The target was the thiamine biosynthesis protein ThiS: MSTIEINFNSQPTSVPAGTTLLEIIAGHIGKELTEAGQAVDGSKLGLAAAVNGAVVPRSGWAARELGEGHSVELVTAAQGG

The starting binder was an antibody Fv: VH: QVQLQESGPGLVKPSETLSLTCTVSGFSISGAAWHWVRQAPGKGLEWLGVINHRGITNYNTPFTSRLTISVDTSKNQFSLKLSSVTAADTAVYYCARLLGGDKDHWGQGTLVTVSS VL: EIVLTQSPDFQSVTPKEKVTITCRASQSISEDLHWYQQKPDQSPKLLIKHASELLSGIPSRFSGSGSGTDFTLTINSLEAEDAATYYCQQDFFPPWTFGQGTKLEIK

Co-folded model of the target and the binder:
Amino acid sequence: MSTIEINFNSQPTSVPAGTTLLEIIAGHIGKELTEAGQAVDGSKLGLAAAVNGAVVPRSGWAARELGEGHSVELVTAAQGG
Amino acid sequence: QVQLQESGPGLVKPSETLSLTCTVSGFSISGAAWHWVRQAPGKGLEWLGVINHRGITNYNTPFTSRLTISVDTSKNQFSLKLSSVTAADTAVYYCARLLGGDKDHWGQGTLVTVSS
Amino acid sequence: EIVLTQSPDFQSVTPKEKVTITCRASQSISEDLHWYQQKPDQSPKLLIKHASELLSGIPSRFSGSGSGTDFTLTINSLEAEDAATYYCQQDFFPPWTFGQGTKLEIK
Repeated sequence: MSTIEINFNSQPTSVPAGTTLLEIIAGHIGKELTEAGQAVDGSKLGLAAAVNGAVVPRSGWAARELGEGHSVELVTAAQGG
Repeated sequence: QVQLQESGPGLVKPSETLSLTCTVSGFSISGAAWHWVRQAPGKGLEWLGVINHRGITNYNTPFTSRLTISVDTSKNQFSLKLSSVTAADTAVYYCARLLGGDKDHWGQGTLVTVSS
Repeated sequence: EIVLTQSPDFQSVTPKEKVTITCRASQSISEDLHWYQQKPDQSPKLLIKHASELLSGIPSRFSGSGSGTDFTLTINSLEAEDAATYYCQQDFFPPWTFGQGTKLEIK
């Protein structure tokens, strides 16, 4: 499977081509997420995500496919979402 | 019924690499996040890291330089390698699916002893 | 890293007594706190998820409460089979962490 390089929280990260923002976040936090970006276990996620400096709403995580050189930032807690 | 089973050598020499595989049955590995947890004899539980089907990992801070978790979706398995082991790495190693489908699934655990 | 501190580390208890174990988080973790029971030579067993949700098949003498930083596991009338080590665990934000454990023994 081909791979791409992204920058996740300022760290170079190799992922399969076709990986979505949802899959990056789910893997990083170690949880199962719905297509709407909600935890399957019912927990409330205090997370916001940006790709190339632009916030991606939780409902858009599953549709956001990542590309070569994309910068992904995950922000927690006091940001409120 | 989801079942997890750890396998690998129970004895590893110091400075070598500890290698374990978790075989998942009754559930596709692509549906969940998969964890490794260890417990040194007489000590508490220590989370090591997690992987999903895309190979996205997160490792506990003390292990970032020595730990590799990998996944093989075609075999429905995920694996752990811990390099440069010492006696401090002697522990029972568990693979687990934490809070998947409203409950946990744990392997039975496998003791790995680091000794000459 | 989110540190979970349990109290007490050890308690020797008489059957039928009420037992309270606390877990304090170093920062707010909402309700993302889970309680495990571990008996010797066994895998950990999830008792309570999300601070207060008792898992199916777990005796009703077990209950949990709390939110934010302060959490409590209660065993209302201790039974001999409850002798075990109890751990709290958080999955609010990685790395996932466990408390140091509370060992309960029967007097």

The site centered on target helix residues E23 to I29 and the following loop, G30 to E32, with V15, P16 and D41 nearby. Residues are numbered sequentially along each chain, not by an antibody scheme. All structures and outcomes here were computed, not measured. Each mutant was built on, and compared with, the best design so far, called the working design.

## Heavy-chain H53K

As a result of H53K, predicted affinity fell. The CDR-H2 histidine had hydrogen-bonded to target E23 and rested against it. Lysine, despite its complementary charge, left E23 and only grazed target E32, while heavy-chain H35 lost its hold on target G30.

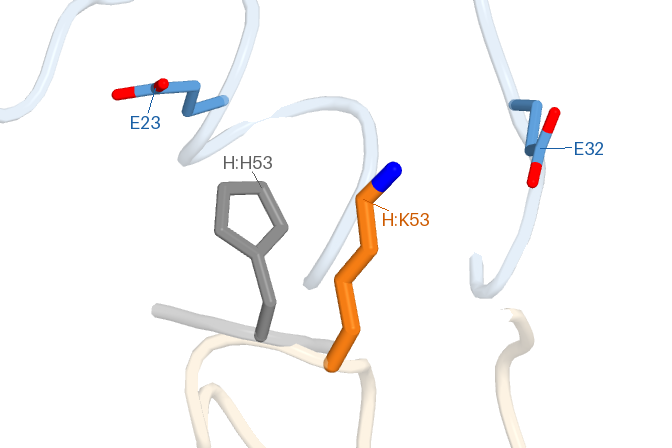
Heavy-chain H53K near target E23 and E32, with the old side chain gray, the new one orange and target residues blue. In every panel, a dashed line is a polar contact in that particular model; the text follows the consensus of the predictions, so the two can differ.

## Heavy-chain A32V

In the A32V mutant, the binder's modelled hold was weaker. Alanine in CDR-H1 had sat against target E32, which the bulkier valine hardly touched. The hydrogen bond from heavy-chain H53 to target E23 also disappeared.

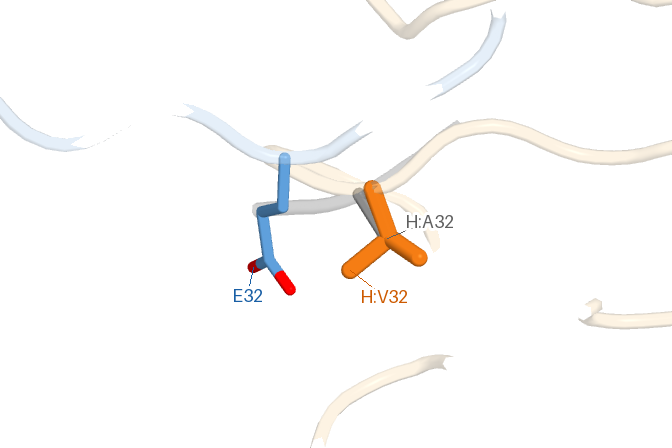
Heavy-chain A32V beside target E32.

## Heavy-chain R54F

R54F was a large predicted step back from the working design. Phenylalanine still lay against target E23 but could not replace arginine's salt bridge. The binder shifted, and heavy-chain N52 lost its hydrogen bond to the target backbone.

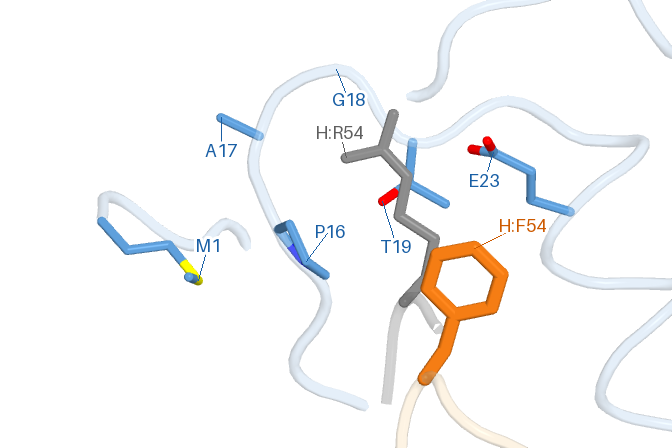
Heavy-chain R54F with target P16, T19 and E23.

## Heavy-chain H53N

The computed effect of H53N was unfavorable for binding. Asparagine can form hydrogen bonds, but it found no lasting partner, perhaps being too short to reach target E23 as histidine had. Heavy-chain A32, A33 and H35 also lost packing against the target loop.

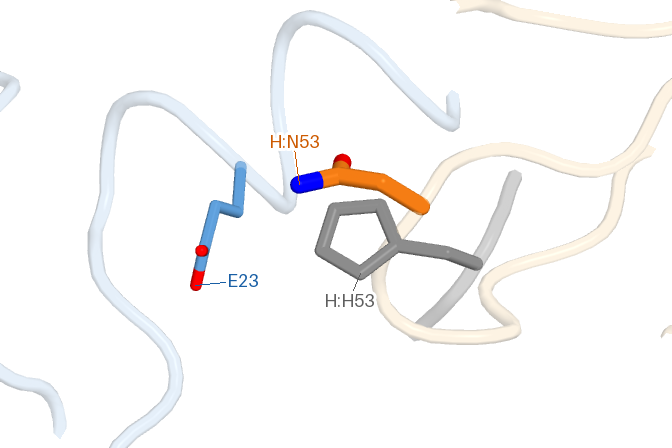
Heavy-chain H53N beside target E23.

## Light-chain P94L

With P94L, predicted affinity dropped. Leucine met target I29 just as proline had, but light-chain D91 no longer nestled against target K31. Proline's rigid ring may have helped hold CDR-L3 in shape.

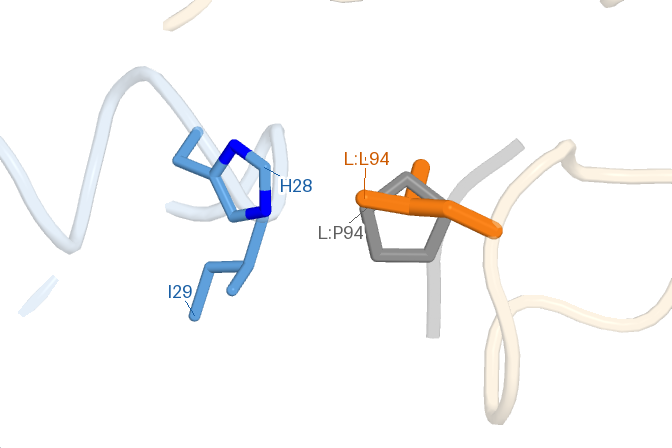
Light-chain P94L with target H28 and I29.

## Heavy-chain A33W

The A33W mutant's expected grip was far weaker. Alanine had fitted against target G30, where the absence of a side chain allows a close approach. With tryptophan, the binder could not be placed reliably, suggesting there was no room for the large ring.

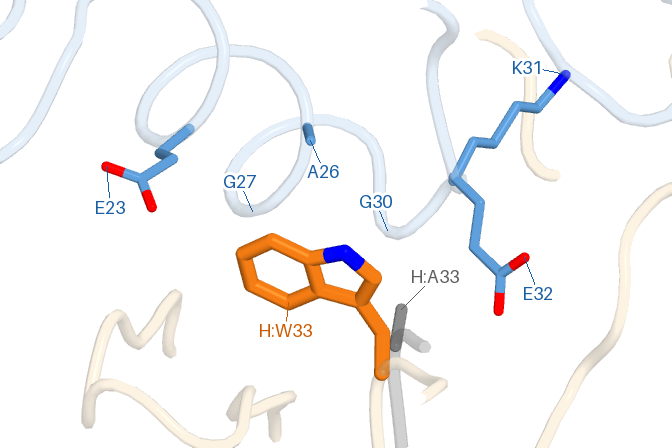
Heavy-chain A33W with target G27, G30, K31 and E32.

## Light-chain D32H

D32H came out about level with the working design in predicted binding. The CDR-L1 aspartate had skimmed target S43 and K44. Histidine added a hydrogen bond to the target K44 backbone, without evident benefit, and the swap was not kept.

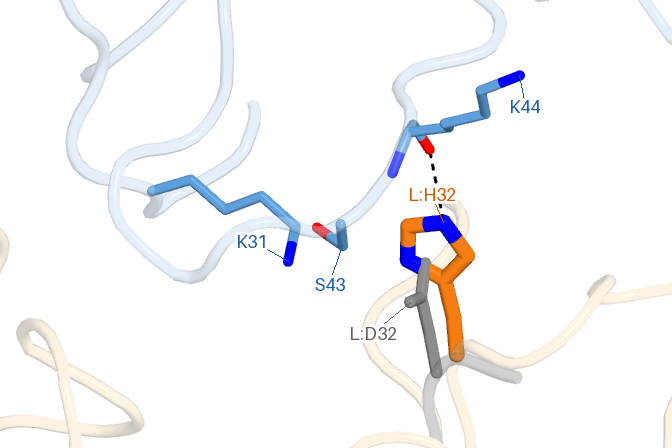
Light-chain D32H with target K31, S43 and K44.

## Light-chain F93L

The modelled effect of F93L was neutral for binding. Phenylalanine had leaned on target T76, whereas leucine made no consistent contact. That interaction, outside the central site, appeared dispensable, though phenylalanine stayed in the working design.

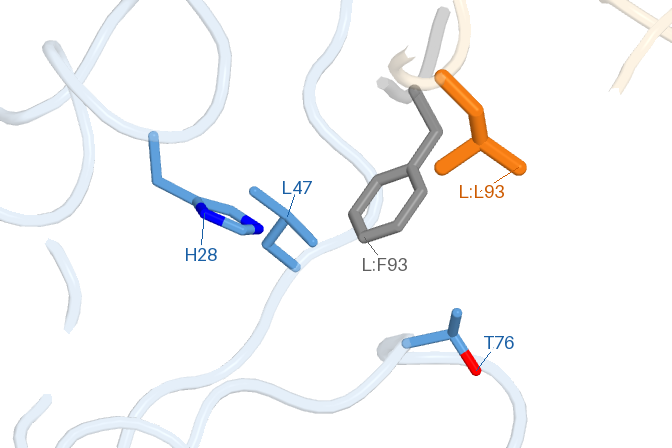
Light-chain F93L with target H28, L47 and T76.

## Heavy-chain L99T

With L99T, predicted affinity was neither gained nor lost. Leucine in CDR-H3 had only brushed target D41. Threonine also came near target G30, K31 and E32, but engaged none firmly and was not carried forward.

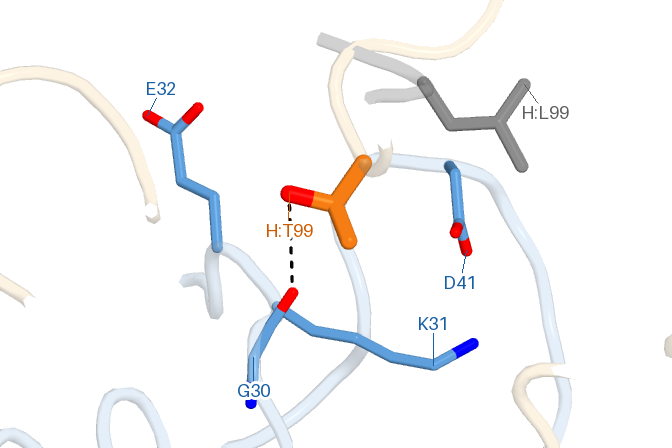
Heavy-chain L99T with target G30, K31, E32 and D41.

## Heavy-chain L99G

In the L99G mutant, the computed hold was stronger, and this became the working design. Leucine's faint contact with target D41 gave way to faint contacts with target E32 and D41, which hardly explained the gain. Glycine may have allowed a closer approach or a backbone shape that leucine and threonine disfavored.

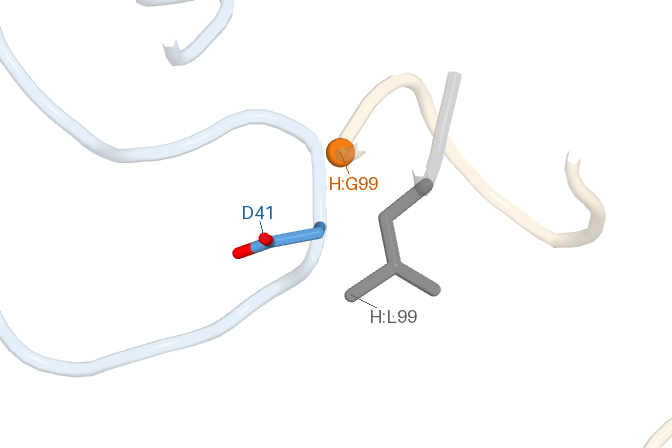
Heavy-chain L99G beside target D41.

## Heavy-chain H53Y

H53Y was a predicted regression from the new working design. Tyrosine kept a hydrogen bond to target E23 but not histidine's packing against it, and heavy-chain R54 lost contact with target T19. The hydrogen bond alone was apparently not enough.

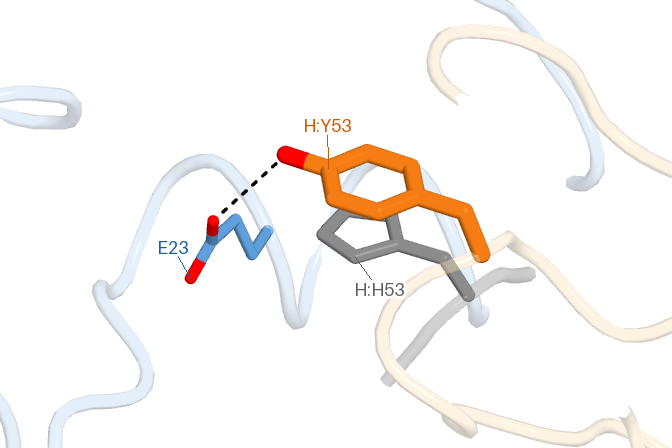
Heavy-chain H53Y beside target E23.

## Light-chain F92I

F92I was computed to favor binding, and it joined heavy-chain L99G in the working design. Neither phenylalanine nor isoleucine touched the target consistently from this CDR-L3 position, so the contacts left the gain unexplained.

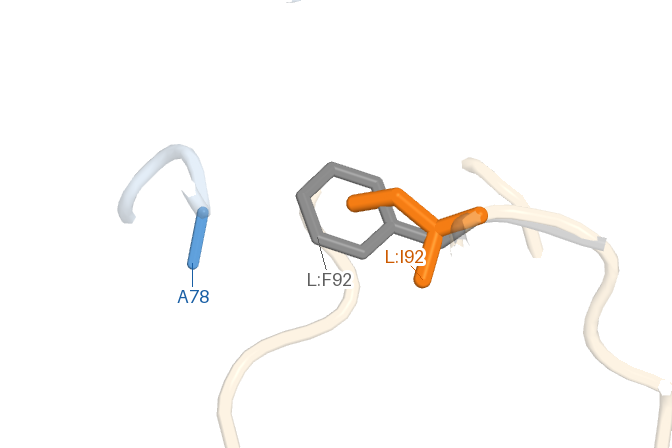
Light-chain F92I with target A78.

## Heavy-chain N52D

As a result of N52D, predicted affinity fell sharply. Asparagine had hydrogen-bonded to the target E23 backbone and lain against target G27. Aspartate scarcely met either, and heavy-chain H53 lost its contacts with target E23 too. The likely cause was trading a hydrogen-bond donor for a negative charge beside a glutamate.

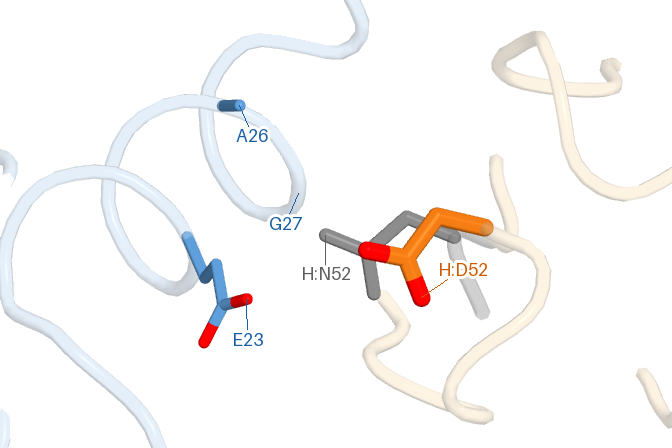
Heavy-chain N52D with target E23, A26 and G27.

## Heavy-chain R54H

In the R54H mutant, the modelled hold was much weaker. In the working design, arginine formed both a salt bridge with target E23 and a hydrogen bond to the target G18 backbone. The new histidine gave these up. It touched and hydrogen-bonded to target E23, while neighboring heavy-chain H53 stopped doing so.

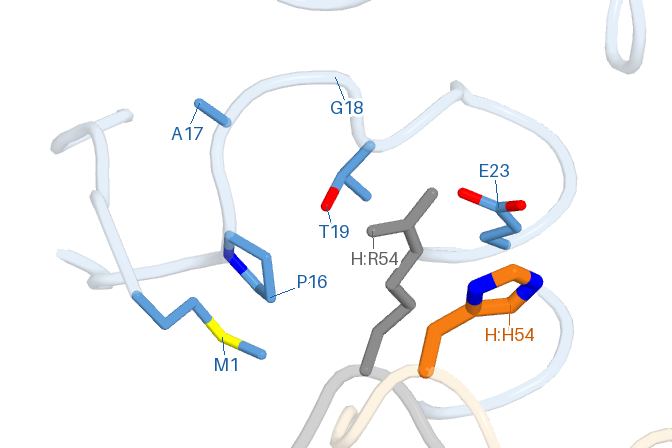
Heavy-chain R54H with target G18, T19 and E23.

## Heavy-chain R54Q

R54Q fell far behind the working design in predicted binding. Glutamine lay against target P16 and E23 and hydrogen-bonded to the latter, but the salt bridge was gone. Heavy-chain H53 again let go of target E23, hinting that a neutral polar neighbor competed with it.

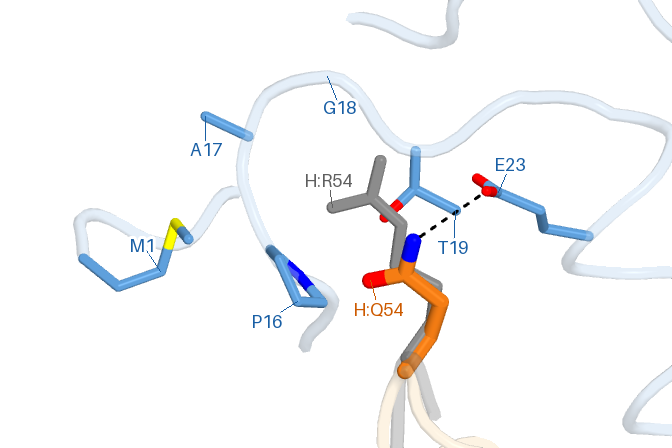
Heavy-chain R54Q with target P16, G18 and E23.

## Heavy-chain G101P

The expected effect of G101P on binding was neutral. Glycine had hovered near target V40 and D41, and proline settled against that valine. The added nonpolar contact brought no clear advantage, so glycine stayed.

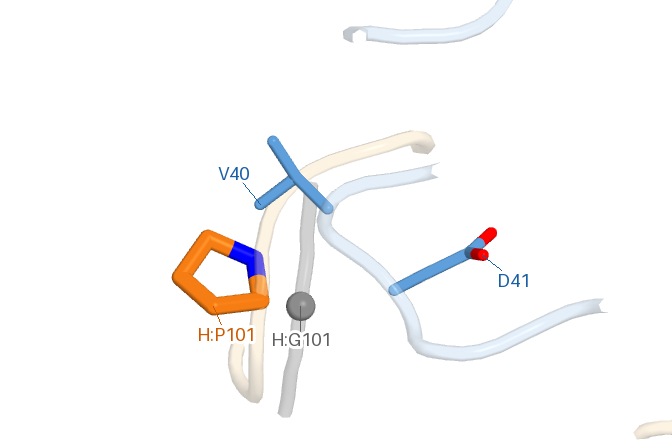
Heavy-chain G101P with target V40 and D41.

## Heavy-chain R54V

With R54V, predicted affinity rose, and the swap was kept. Valine gave up arginine's salt bridge and hydrogen bond but fitted against target P16, T19 and E23. Packing against target H28 passed from heavy-chain N58 to I56. A compact nonpolar side chain seemingly filled this patch without the disturbance to neighboring contacts seen with phenylalanine, histidine or glutamine.

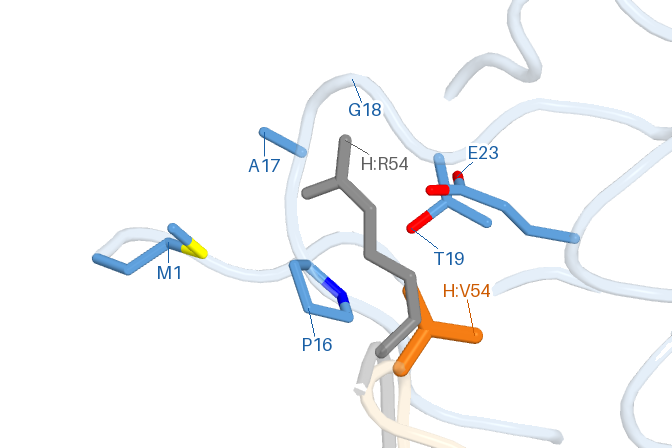
Heavy-chain R54V with target P16, T19 and E23.

## Heavy-chain G101Y

In the G101Y mutant, the computed hold was weaker. Tyrosine pressed against target V40, which glycine had only grazed, but a backbone-to-backbone hydrogen bond between heavy-chain G99 and target E32 was lost. Since proline had been tolerated, the ring's bulk may have displaced CDR-H3.

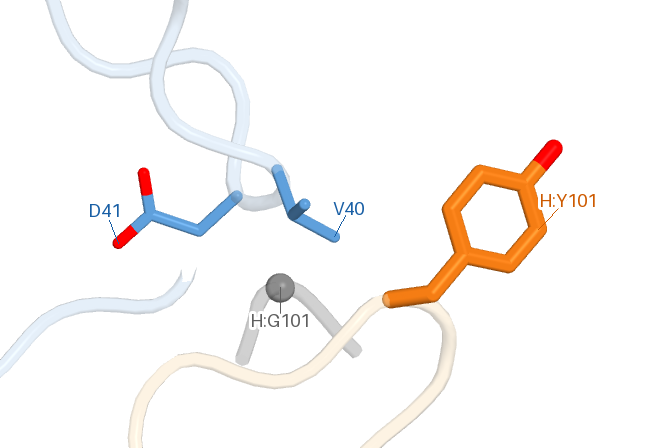
Heavy-chain G101Y with target V40 and D41.

## The resulting design

The best design carried heavy-chain R54V/L99G and light-chain F92I, and was predicted to bind far better than the start, with a confidently modelled interface: VH: QVQLQESGPGLVKPSETLSLTCTVSGFSISGAAWHWVRQAPGKGLEWLGVINHVGITNYNTPFTSRLTISVDTSKNQFSLKLSSVTAADTAVYYCARLGGGDKDHWGQGTLVTVSS VL: EIVLTQSPDFQSVTPKEKVTITCRASQSISEDLHWYQQKPDQSPKLLIKHASELLSGIPSRFSGSGSGTDFTLTINSLEAEDAATYYCQQDIFPPWTFGQGTKLEIK

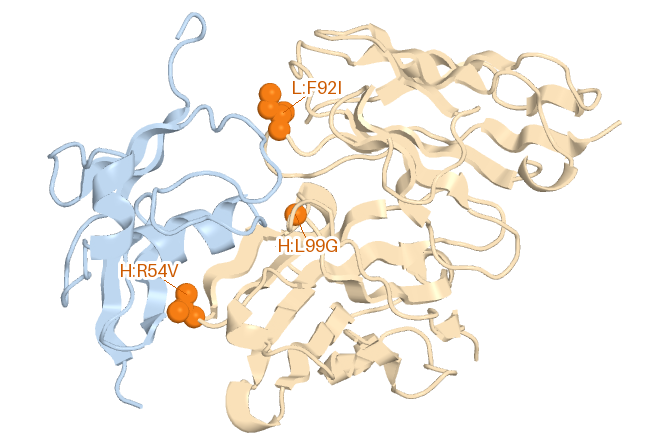
The whole final complex, with the target pale blue, the binder pale orange and the side chains that differ from the start as orange spheres.

## What ThiS wants from a binder

Along the target helix, the predictions favored a closely fitted CDR-H2: a neutral hydrogen-bond donor at heavy-chain N52, a histidine at 53 that both bonded to and lay against target E23, and a compact valine at 54, with arginine second best. Heavy-chain I56 added nonpolar packing and N58 bonded to the target backbone, though neither was varied.

Against the target's G30 to E32 loop, they favored small residues: alanine at heavy-chain 32 and 33, and glycine at 99. Around these, heavy-chain H35 hydrogen-bonded to target G30, while heavy-chain R97 and light-chain D91 formed salt bridges with target E32 and K31, respectively, all untested by swaps. In the light chain, proline was preferred at 94 against target I29, and isoleucine at 92 for no visible reason.

The predictions argued against bulk facing the target loop, tyrosine at heavy-chain 101, a negative charge at heavy-chain 52, and aromatic or neutral polar residues at heavy-chain 54. Extra contacts at the rim counted for little, and the favored designs kept the hydrogen bonds to target E23 and G30 intact.